# Reading an antibody interface with an acyl carrier protein

The target is an acyl carrier protein from Streptomycetaceae, possibly one domain of a larger protein.

Target sequence: MNHIHDEVRKFLIERGMPAEFADGDDLFAVGGLSSLMAMQIVTWVERHFDIPVRADDLRLTNFRSVESICAFIESRTSSLSVTTTGLR

The site combines a helical stretch from Ser35 to Arg47 with nearby residues including Phe28, Leu58, Leu60 and Phe63. It is largely hydrophobic, with polar groups at Ser34, Ser35, Gln40 and Arg47. The binder is an antibody Fv, numbered sequentially along each chain.

Starting design: VH: EVQLVESGGGLVQPGGSLRLSCAASGFTDPVYITHWVRQAPGKGLEWVASILLPFEIISYADSVKGRFTISADTSKNTAYLQMNSLRAEDTAVYYCARGRFGYDDYSGTPTDEYIAYWGQGTLVTVSS VL: DIQMTQSPSSLSASVGDRVTITCRASQSTSAGVAWYQQKPGKAPKLLIYSNSRLQSGVPSRFSGSRSGTDFTLTISSLQPEDFATYYCQQNDNDITTFGQGTKVEIK

In silico complex, binder last:
């Protein structure tokens, strides 16, 4: 189940991405999304998923595609597979 | 106290090259835009290029595409403008500038970008 | 790209006058406009951002507003230190555009 994926795609489509874009497509490639959109994505991820995006996280590899954004969110919201309390 | 200091301006012949540097200090924003803006003698402001860091989203004015390259070394807090194939009409004071984002007060959503801070400028003269 | 057409290109006014400078965007945009003051030999200085927000340290006699594609800078009571050239600016899809400038001269 991946409500994260559905929410990320919904956010991007609401802001002008065509509904048929692939999850691996580069959002910021030539003719892609602008600097303002990059900041809107970062701000939305922080607020919607209640996770801090730190300076070290501000890399295009974390925000390049739906796949990258989802992986970033999942790494911060799933307990670390190794949280000191992650045995359940 | 924030500061932007440009260097590297000077006299160069047409067809020549020059590299400008912009040293930044005192800034704390983790995501930011650096601009180069120029002003020919007696003329208005003309935007040249920008880079969003650390994402490296780059844009150029049509008048400089293919001749100028903006870059940055974030470990040195320094941005650069490599200027090649210089022409007389490139003669100007070149400003380094730092952009910031405006935010909607209620949603906290970024809504626009504006240039908040300017360096002192460095003069580039392209003349035989 | 969006063009910013600034008017007037120059004006003369007396101390105490109300001064209005207009920029018109060539097409509709949701982006905010910023206004800059530049004195001879100096770098531009931010006055107003996001259409109407006053930058810290800028006197309250400066204000900005928007109506459709028309953006306005107003100086409610011109002071001698307001002799300068004023520029509007906007950013749309990573392209930054300035108006041509308005030179304000004190009579």
């Amino acid at each position: 189940m991946n409500h994260i994926h559905d929410e990320v795609r919904k956010f991007l489509i609401e802001r002008g991405m065509p509904a048929e874009f692939a999850d691996g497509d580069d959002l910021f490639a030539v003719g892609g999304l602008s600097s303002l959109m990059a900041m809107q994505i970062v701000t939305w991820v922080e607020r919607h998923f209640d996770i801090p995006v730190r300076a070290d996280d501000l890399r295009l590899t974390n925000f390049r595609s739906v796949e990258s954004i989802c992986a970033f969110i999942e790494s911060r919201t799933s307990s670390l597979s190794v949280t000191t309390t992650g045995l359940r | 106290e924030v500061q932007l200091v440009e260097s590297g301006g000077g006299l160069v012949q047409p067809g020549g090259s020059l590299r400008l540097s912009c040293a930044a200090s005192g800034f704390t924003d983790p995501v930011y835009i650096t601009h180069w803006v120029r002003q020919a003698p007696g003329k208005g402001l003309e935007w040249v290029a920008s880079i969003l860091l650390p994402f490296e989203i780059i844009s150029y004015a049509d008048s400089v595409k293919g001749r100028f390259t903006i870059s940055a070394d974030t470990s040195k807090n320094t941005a650069y403008l490599q200027m090649n194939s210089l022409r007389a009409e490139d003669t100007a004071v070149y400003y380094c500038a730092r952009g910031r984002f405006g935010y909607d007060d209620y949603s906290g959503t970024p809504t626009d970008e504006y240039i908040a801070y300017w360096g002192q400028g460095t003069l580039v003269t392209v003349s035989s | 790209d969006i063009q910013m057409t600034q008017s007037p290109s120059s004006l003369s006014a007396s101390v105490g006058d109300r001064v209005t400078i207009t920029c018109r965007a060539s097409q509709s945009t949701s982006a905010g406009v910023a206004w800059y003051q530049q004195k001879p030999g100096k770098a531009p200085k931010l006055l107003i951002y996001s259409n109407s927000r006053l930058q810290s340290g800028v006197p309250s006699r400066f204000s900005g507003s928007r109506s459709g594609t028309d953006f306005t800078l107003t100086i409610s009571s011109l002071q001698p230190e307001d002799f300068a050239t004023y520029y509007c600016q906007q950013n749309d899809n990573d392209i930054t555009t300035f108006g041509q400038g308005t030179k304000v001269e004190i009579k």

Nothing here was measured: all structures and effects on binding are computed.

## Trial 1

What does heavy-chain Phe55→Leu + Phe101→Leu do? Phe55, in CDR-H2, lies against target Val42, Arg59, Leu60 and Phe63. Phe101, in CDR-H3, covers target Ser35, Leu36 and Met39.

Result: Predicted binding is about unchanged, and the start remains the running best. Leu55 meets target Leu58 and Leu60, while Leu101 keeps only Met39. Smaller hydrophobic side chains apparently suffice here.

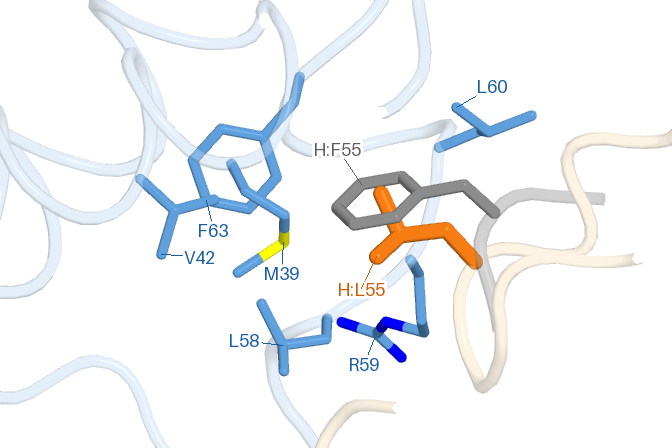
Heavy-chain Phe55→Leu near target Val42, Leu58, Leu60 and Phe63, with the old side chain gray, the new one orange and target residues blue. Here and below, any dashes link polar atoms that lie close in one sampled model; only those that persist from model to model count as bonds in the text.

## Trial 2

What about heavy-chain Pro54→Tyr + Thr111→Tyr? Pro54 rests on target Leu58, and Thr111 grazes Leu36.

Result: The score is level, so neither is kept. Both tyrosines only brush the target, suggesting that their extra bulk finds little to fill.

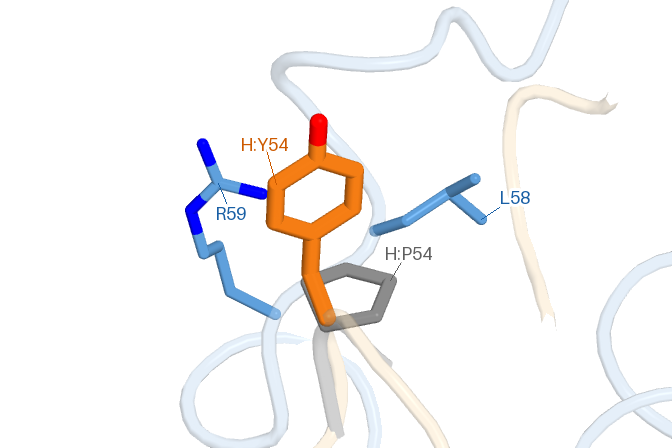
Heavy-chain Pro54→Tyr beside target Leu58 and Arg59.

## Trial 3

How does heavy-chain Leu52→Phe + Ser107→Asp fare? Leu52 touches target Ser35, and the backbone at 107 hydrogen-bonds to target Arg47.

Result: This design is predicted to bind better and becomes the running best. Phe52 reaches target Met39 as well as Ser35, and Asp107 keeps the backbone bond. A ring against methionine and an acid near arginine are both plausible benefits, though no salt bridge appears.

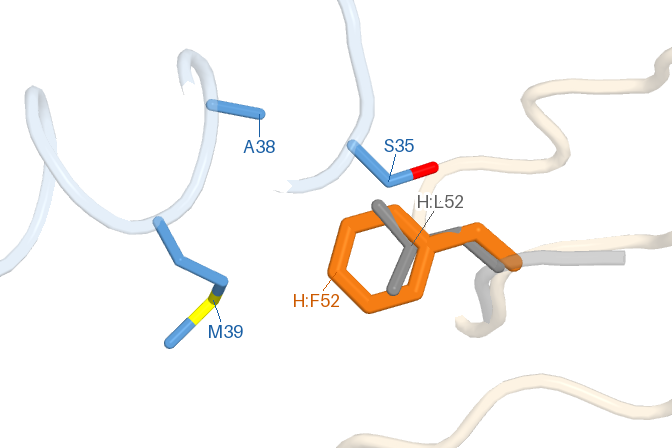
Heavy-chain Leu52→Phe with target Ser35, Ala38 and Met39.

## Trial 4

What follows from heavy-chain Phe52→Leu + light-chain Ala31→Leu? Phe52 spans target Ser35 and Met39, while Ala31, in CDR-L1, has no stable contact.

Result: Predicted binding holds steady, and the running best stands. Leu52 gives up target Met39, and Leu31 makes no lasting contact. The ring alone may therefore not explain the previous gain.

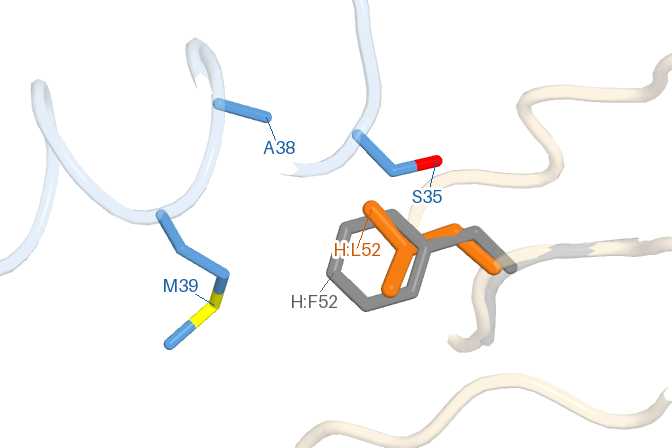
Heavy-chain Phe52→Leu with target Ser35, Ala38 and Met39.

## Trial 5

What happens with heavy-chain Pro110→Glu + Thr111→Met? Pro110 sits against target Met39, Gln40 and Thr43, with a backbone hydrogen bond to Gln40. Thr111 skims target Leu36.

Result: The pair is a predicted loss. Glu110 leaves the surface, and Met111 takes over, touching target Leu36, Met39, Gln40 and Thr43. The bond from heavy-chain Asp107 to target Arg47 also disappears. Replacement packing probably cannot make up for a rearranged loop and its lost hydrogen bonds.

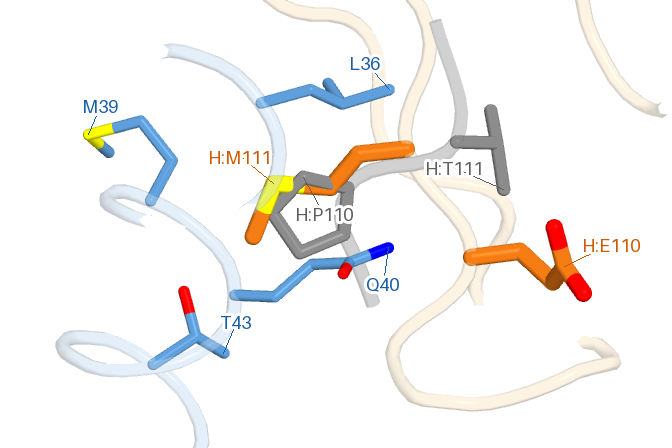
Heavy-chain Pro110→Glu + Thr111→Met with target Leu36, Met39, Gln40 and Thr43.

## Trial 6

Where does heavy-chain Phe52→Leu + Asp112→Leu lead? Phe52 contacts target Ser35 and Met39, and Asp112 just reaches Leu36.

Result: The design is inferior by the score. Leu52 again loses target Met39, and Leu112 stays peripheral. Since Leu52 was tolerated in trial 4, suspicion falls on replacing Asp112, though its contacts do not show why.

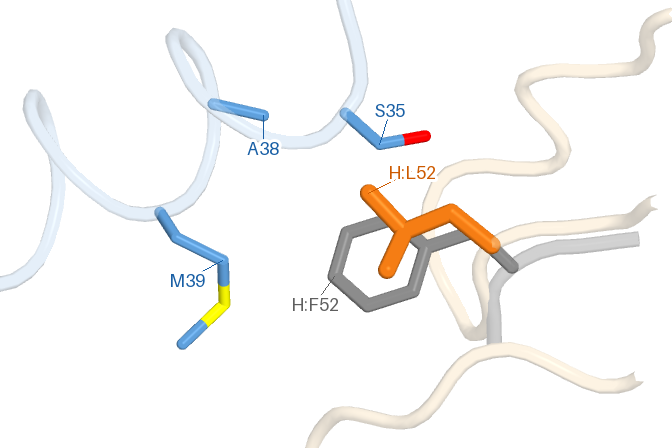
Heavy-chain Phe52→Leu near target Ser35, Ala38 and Met39.

## Trial 7

What comes of heavy-chain Phe55→Leu + Asp107→Thr? In the running best, Phe55 leans on target Phe63, and the backbone of Asp107 binds Arg47.

Result: There is no clear predicted change, and neither is kept. Leu55 moves to target Leu58, Arg59 and Leu60. Thr107 retains the backbone bond, which evidently needs no negative charge.

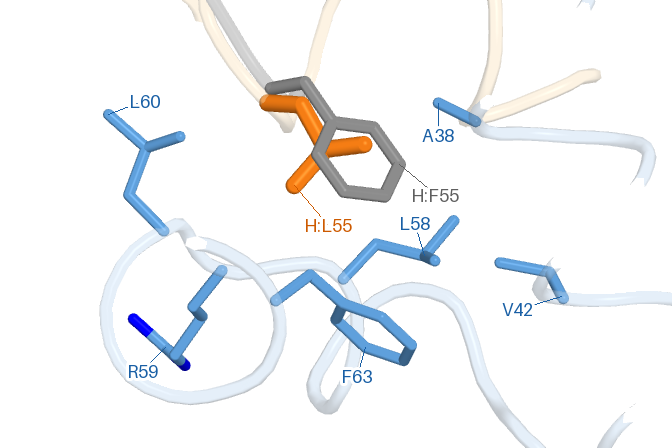
Heavy-chain Phe55→Leu among target Leu58, Arg59, Leu60 and Phe63.

## Trial 8

How about heavy-chain Leu53→Glu + light-chain Thr96→Ala? Neither residue, in CDR-H2 and CDR-L3 respectively, is in steady contact with the target.

Result: A predicted gain makes this the running best. Neither new residue engages the target, but heavy-chain Pro54 gains a backbone-to-backbone hydrogen bond with target Leu60. Heavy-chain Glu56 now rests on Leu60 too, and heavy-chain Ile57 reaches target Ser35. The effect looks indirect, perhaps a reseating of CDR-H2, and either mutation could be responsible.

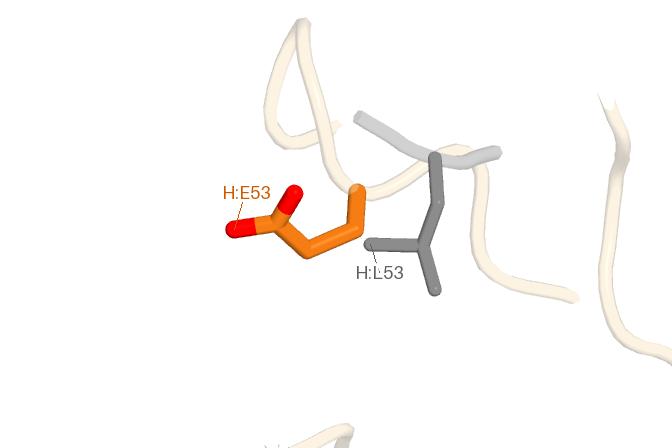
Heavy-chain Leu53→Glu, with no target residue close enough to draw.

## Trial 9

What does heavy-chain Phe52→Leu + Asp107→Ser do, restoring both starting residues? Phe52 lies over target Ser35 and Met39, and Asp107 bonds to Arg47 through its backbone.

Result: The design is predicted to bind worse. The Arg47 bond survives, but Leu52 loses target Met39. Heavy-chain Pro54 loses its Leu60 bond, and heavy-chain Phe55 leaves target Phe28 and Ala38. This supports the trial 3 pair without separating its members.

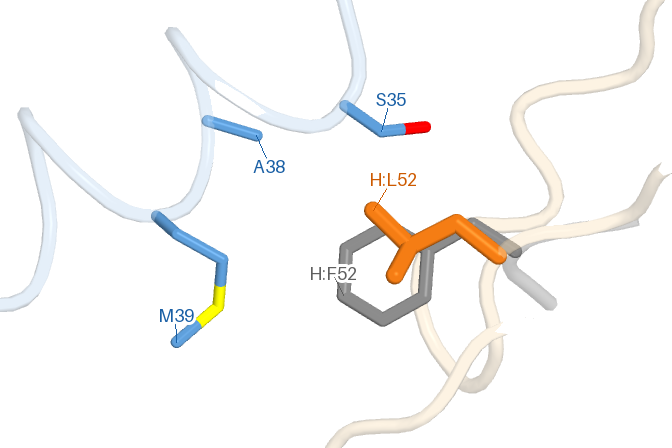
Heavy-chain Phe52→Leu beside target Ser35, Ala38 and Met39.

## Trial 10

What about heavy-chain Phe52→Ile + light-chain Asn93→Ile? Phe52 touches target Ser35 and Met39, while Asn93 brushes Gly32 and Ser34.

Result: The predicted loss is large. Ile52 keeps only target Ser35, Ile93 remains marginal, and heavy-chain Pro54 and Glu56 release target Leu60. A β-branched residue may unsettle CDR-H2, or a hydrophobic one may suit the polar rim poorly.

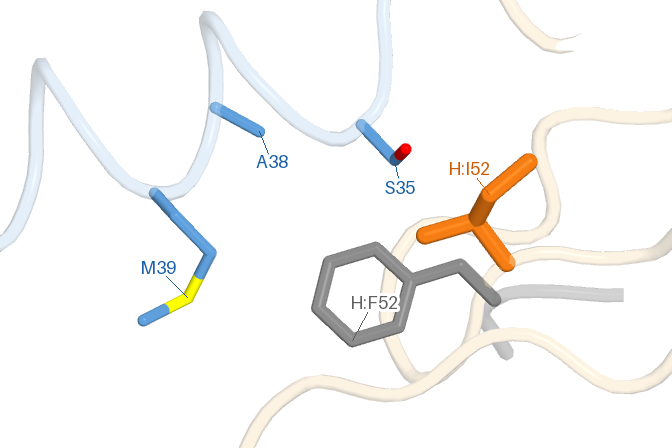
Heavy-chain Phe52→Ile with target Ser35, Ala38 and Met39.

## Trial 11

How does heavy-chain Phe55→Leu + Phe101→Gln fare? Phe55 now nestles among target Phe28, Ala38, Leu58, Leu60 and Phe63. Phe101 covers target Ser35, Leu36 and Met39.

Result: It is far inferior by the score, and the binder shifts position. Leu55 loses target Phe28 and Ala38, Gln101 moves to Met39 and Thr43, and the backbone bonds to Leu60 and Arg47 vanish. A polar amide on a hydrophobic patch is the likelier cause, although Leu55 was tolerated only in earlier designs.

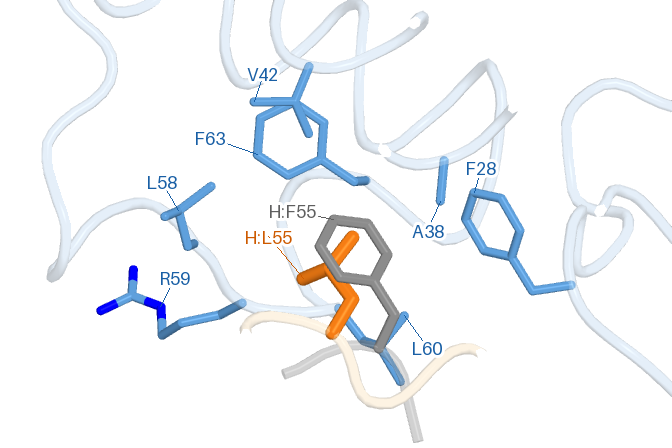
Heavy-chain Phe55→Leu among target Phe28, Ala38, Leu58, Leu60 and Phe63.

## Trial 12

What follows from heavy-chain Glu56→Asp + Asp107→Tyr? Glu56 lies against target Leu60, and Asp107 holds its backbone bond to Arg47.

Result: Predicted binding barely moves, so the running best stays. The shorter Asp56 only grazes target Leu60, and Tyr107 trades the bond for packing against Arg47. Both positions seem permissive.

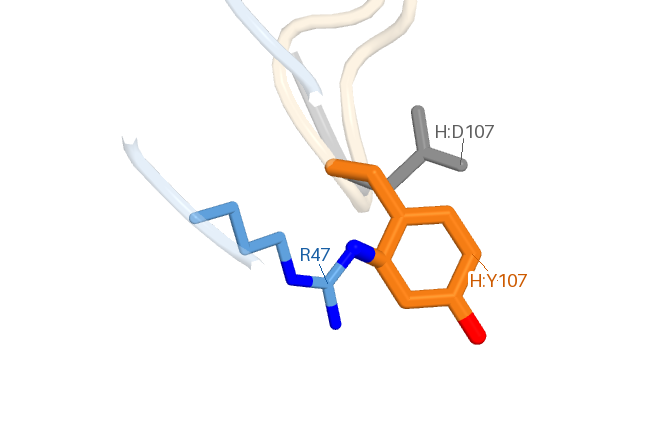
Heavy-chain Asp107→Tyr beside target Arg47.

## Trial 13

What happens with heavy-chain Phe55→Tyr + Thr111→Arg? Phe55 occupies the hydrophobic patch around target Phe28, Leu60 and Phe63, and Thr111 skims Leu36.

Result: This pair is predicted to bind much worse. Tyr55 loses target Phe28 and Ala38, heavy-chain Pro54 and Glu56 let go of Leu60, and Arg111 makes only glancing contact. The added hydroxyl may fit the patch badly, but the new charge could contribute too.

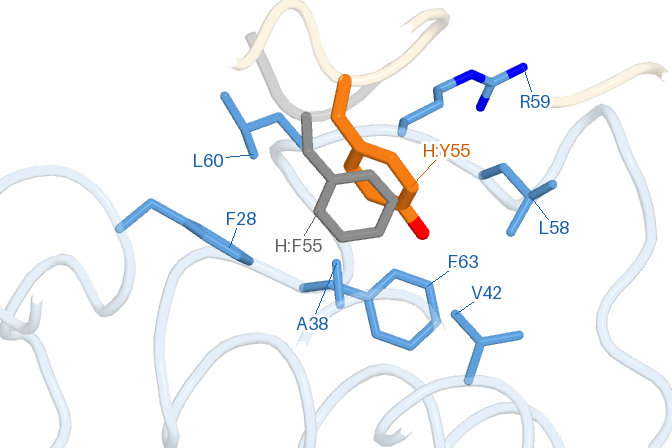
Heavy-chain Phe55→Tyr among target Phe28, Ala38, Leu58, Leu60 and Phe63.

## Trial 14

Where does heavy-chain Phe101→Tyr + Pro110→Ala lead? Phe101 lies on target Ser35, Leu36 and Met39. Pro110 meets target Met39, Gln40 and Thr43 and bonds to Gln40.

Result: The score is about even, and neither is kept. Tyr101 hydrogen-bonds to target Ser35 while still covering Leu36 and Met39. Ala110 keeps Met39 and the Gln40 bond. The Leu60 backbone bond goes, perhaps offset by the new Ser35 bond and by heavy-chain Tyr32 reaching target Met39 and Leu58.

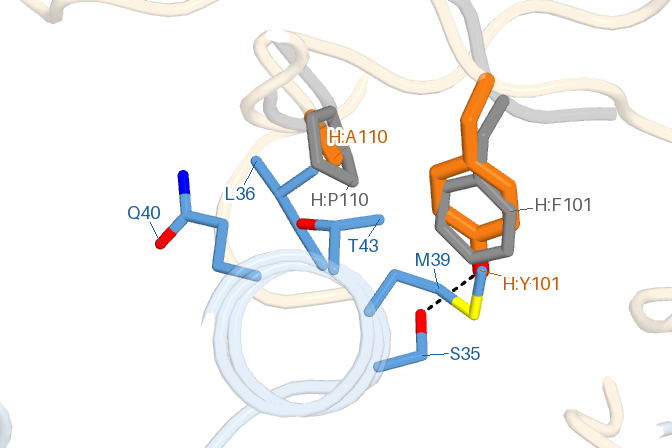
Heavy-chain Phe101→Tyr + Pro110→Ala with target Ser35, Leu36, Met39, Gln40 and Thr43.

## Trial 15

What comes of heavy-chain Pro54→Leu + Phe55→Val? Pro54 touches target Leu58 and bonds to the Leu60 backbone, while Phe55 reaches from target Phe28 to Phe63.

Result: The outcome is a predicted loss. Leu54 meets target Ala55, Leu58 and Arg59 but lacks the Leu60 bond. Val55 keeps target Phe28 and Ala38 and gains a backbone bond to Arg64, yet loses Leu58, Leu60 and Phe63. Valine is probably too short, and losing proline may loosen the loop.

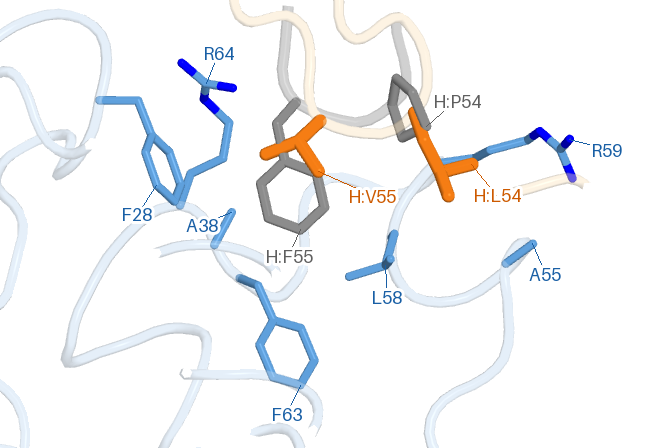
Heavy-chain Pro54→Leu + Phe55→Val with target Phe28, Ala38, Leu58, Phe63 and Arg64.

## Trial 16

How about heavy-chain Phe52→Leu + Asp112→Tyr? Phe52 spans target Ser35 and Met39, and Asp112 sits at the edge of Leu36.

Result: The design is predicted to bind far worse. Leu52 loses target Met39, Tyr112 adds no real packing, and CDR-H2 loses the Leu60 bond and its hold on target Phe28. As in trial 6, Asp112 may matter for loop shape, though it is never changed alone.

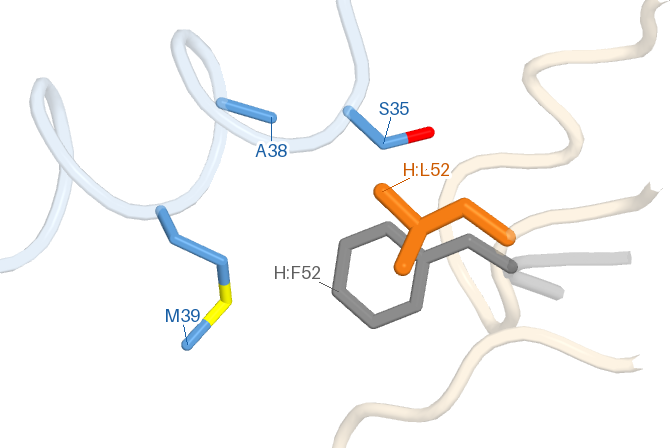
Heavy-chain Phe52→Leu next to target Ser35, Ala38 and Met39.

## Trial 17

What does heavy-chain Gly108→Asp + light-chain Asn93→Arg do? Gly108 grazes target Thr43 and Arg47, and Asn93 grazes Gly32 and Ser34.

Result: Predicted binding is essentially the same, and neither is kept. Asp108 only brushes target Thr43 and forms no salt bridge with Arg47, while Arg93 skims Ser34. Both charges probably stay exposed to solvent.

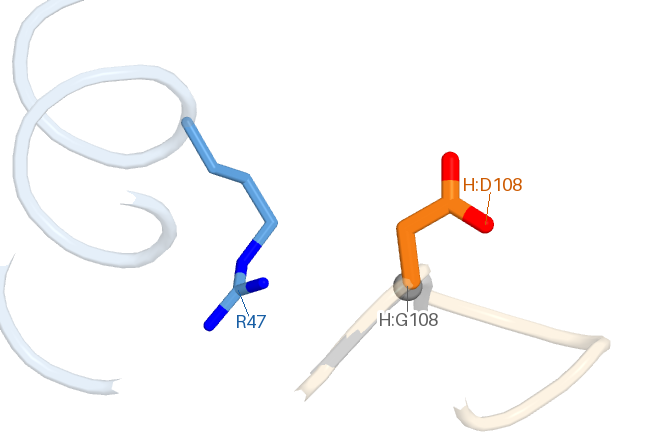
Heavy-chain Gly108→Asp near target Arg47.

## What this target wants from a binder

The overall best is the trial 8 design, carrying heavy-chain Leu52→Phe + Leu53→Glu + Ser107→Asp + light-chain Thr96→Ala. It is predicted to bind far better than the start, with a confidently modelled interface.

Final design: VH: EVQLVESGGGLVQPGGSLRLSCAASGFTDPVYITHWVRQAPGKGLEWVASIFEPFEIISYADSVKGRFTISADTSKNTAYLQMNSLRAEDTAVYYCARGRFGYDDYDGTPTDEYIAYWGQGTLVTVSS VL: DIQMTQSPSSLSASVGDRVTITCRASQSTSAGVAWYQQKPGKAPKLLIYSNSRLQSGVPSRFSGSRSGTDFTLTISSLQPEDFATYYCQQNDNDIATFGQGTKVEIK

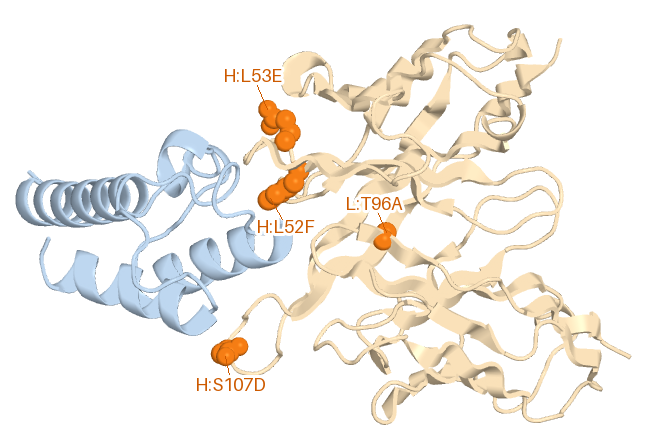
The final complex, with the target pale blue, the binder pale orange and the side chains that differ from the start as orange spheres.

The predictions favor hydrophobic cover over two adjoining patches. Around target Ser35, Leu36 and Met39, they favor phenylalanine at heavy-chain 52 and a ring or leucine at heavy-chain 101. Around target Phe28, Leu60 and Phe63, they favor phenylalanine at heavy-chain 55, with leucine tolerated in earlier designs. Heavy-chain Glu53 and light-chain Ala96 are worth keeping together, apparently for indirect support.

Hydrogen bonds frame this packing: heavy-chain Pro54 to target Leu60, heavy-chain Pro110 to target Gln40, heavy-chain 107 to target Arg47, and light-chain Asp94, never varied, to target Ser35. The heavy-chain bonds use the backbone, which may be why position 107 accepts varied side chains and 110 accepts alanine.

The predictions argue against heavy-chain Ile52, Val55, Tyr55, Gln101 and Glu110, and against hydrophobic replacements for heavy-chain Asp112. Each was tried alongside another mutation, so these cautions are inferences, and the partners share suspicion, especially heavy-chain Arg111 and light-chain Ile93. Adding bulk or charge at the rim brings no predicted gain.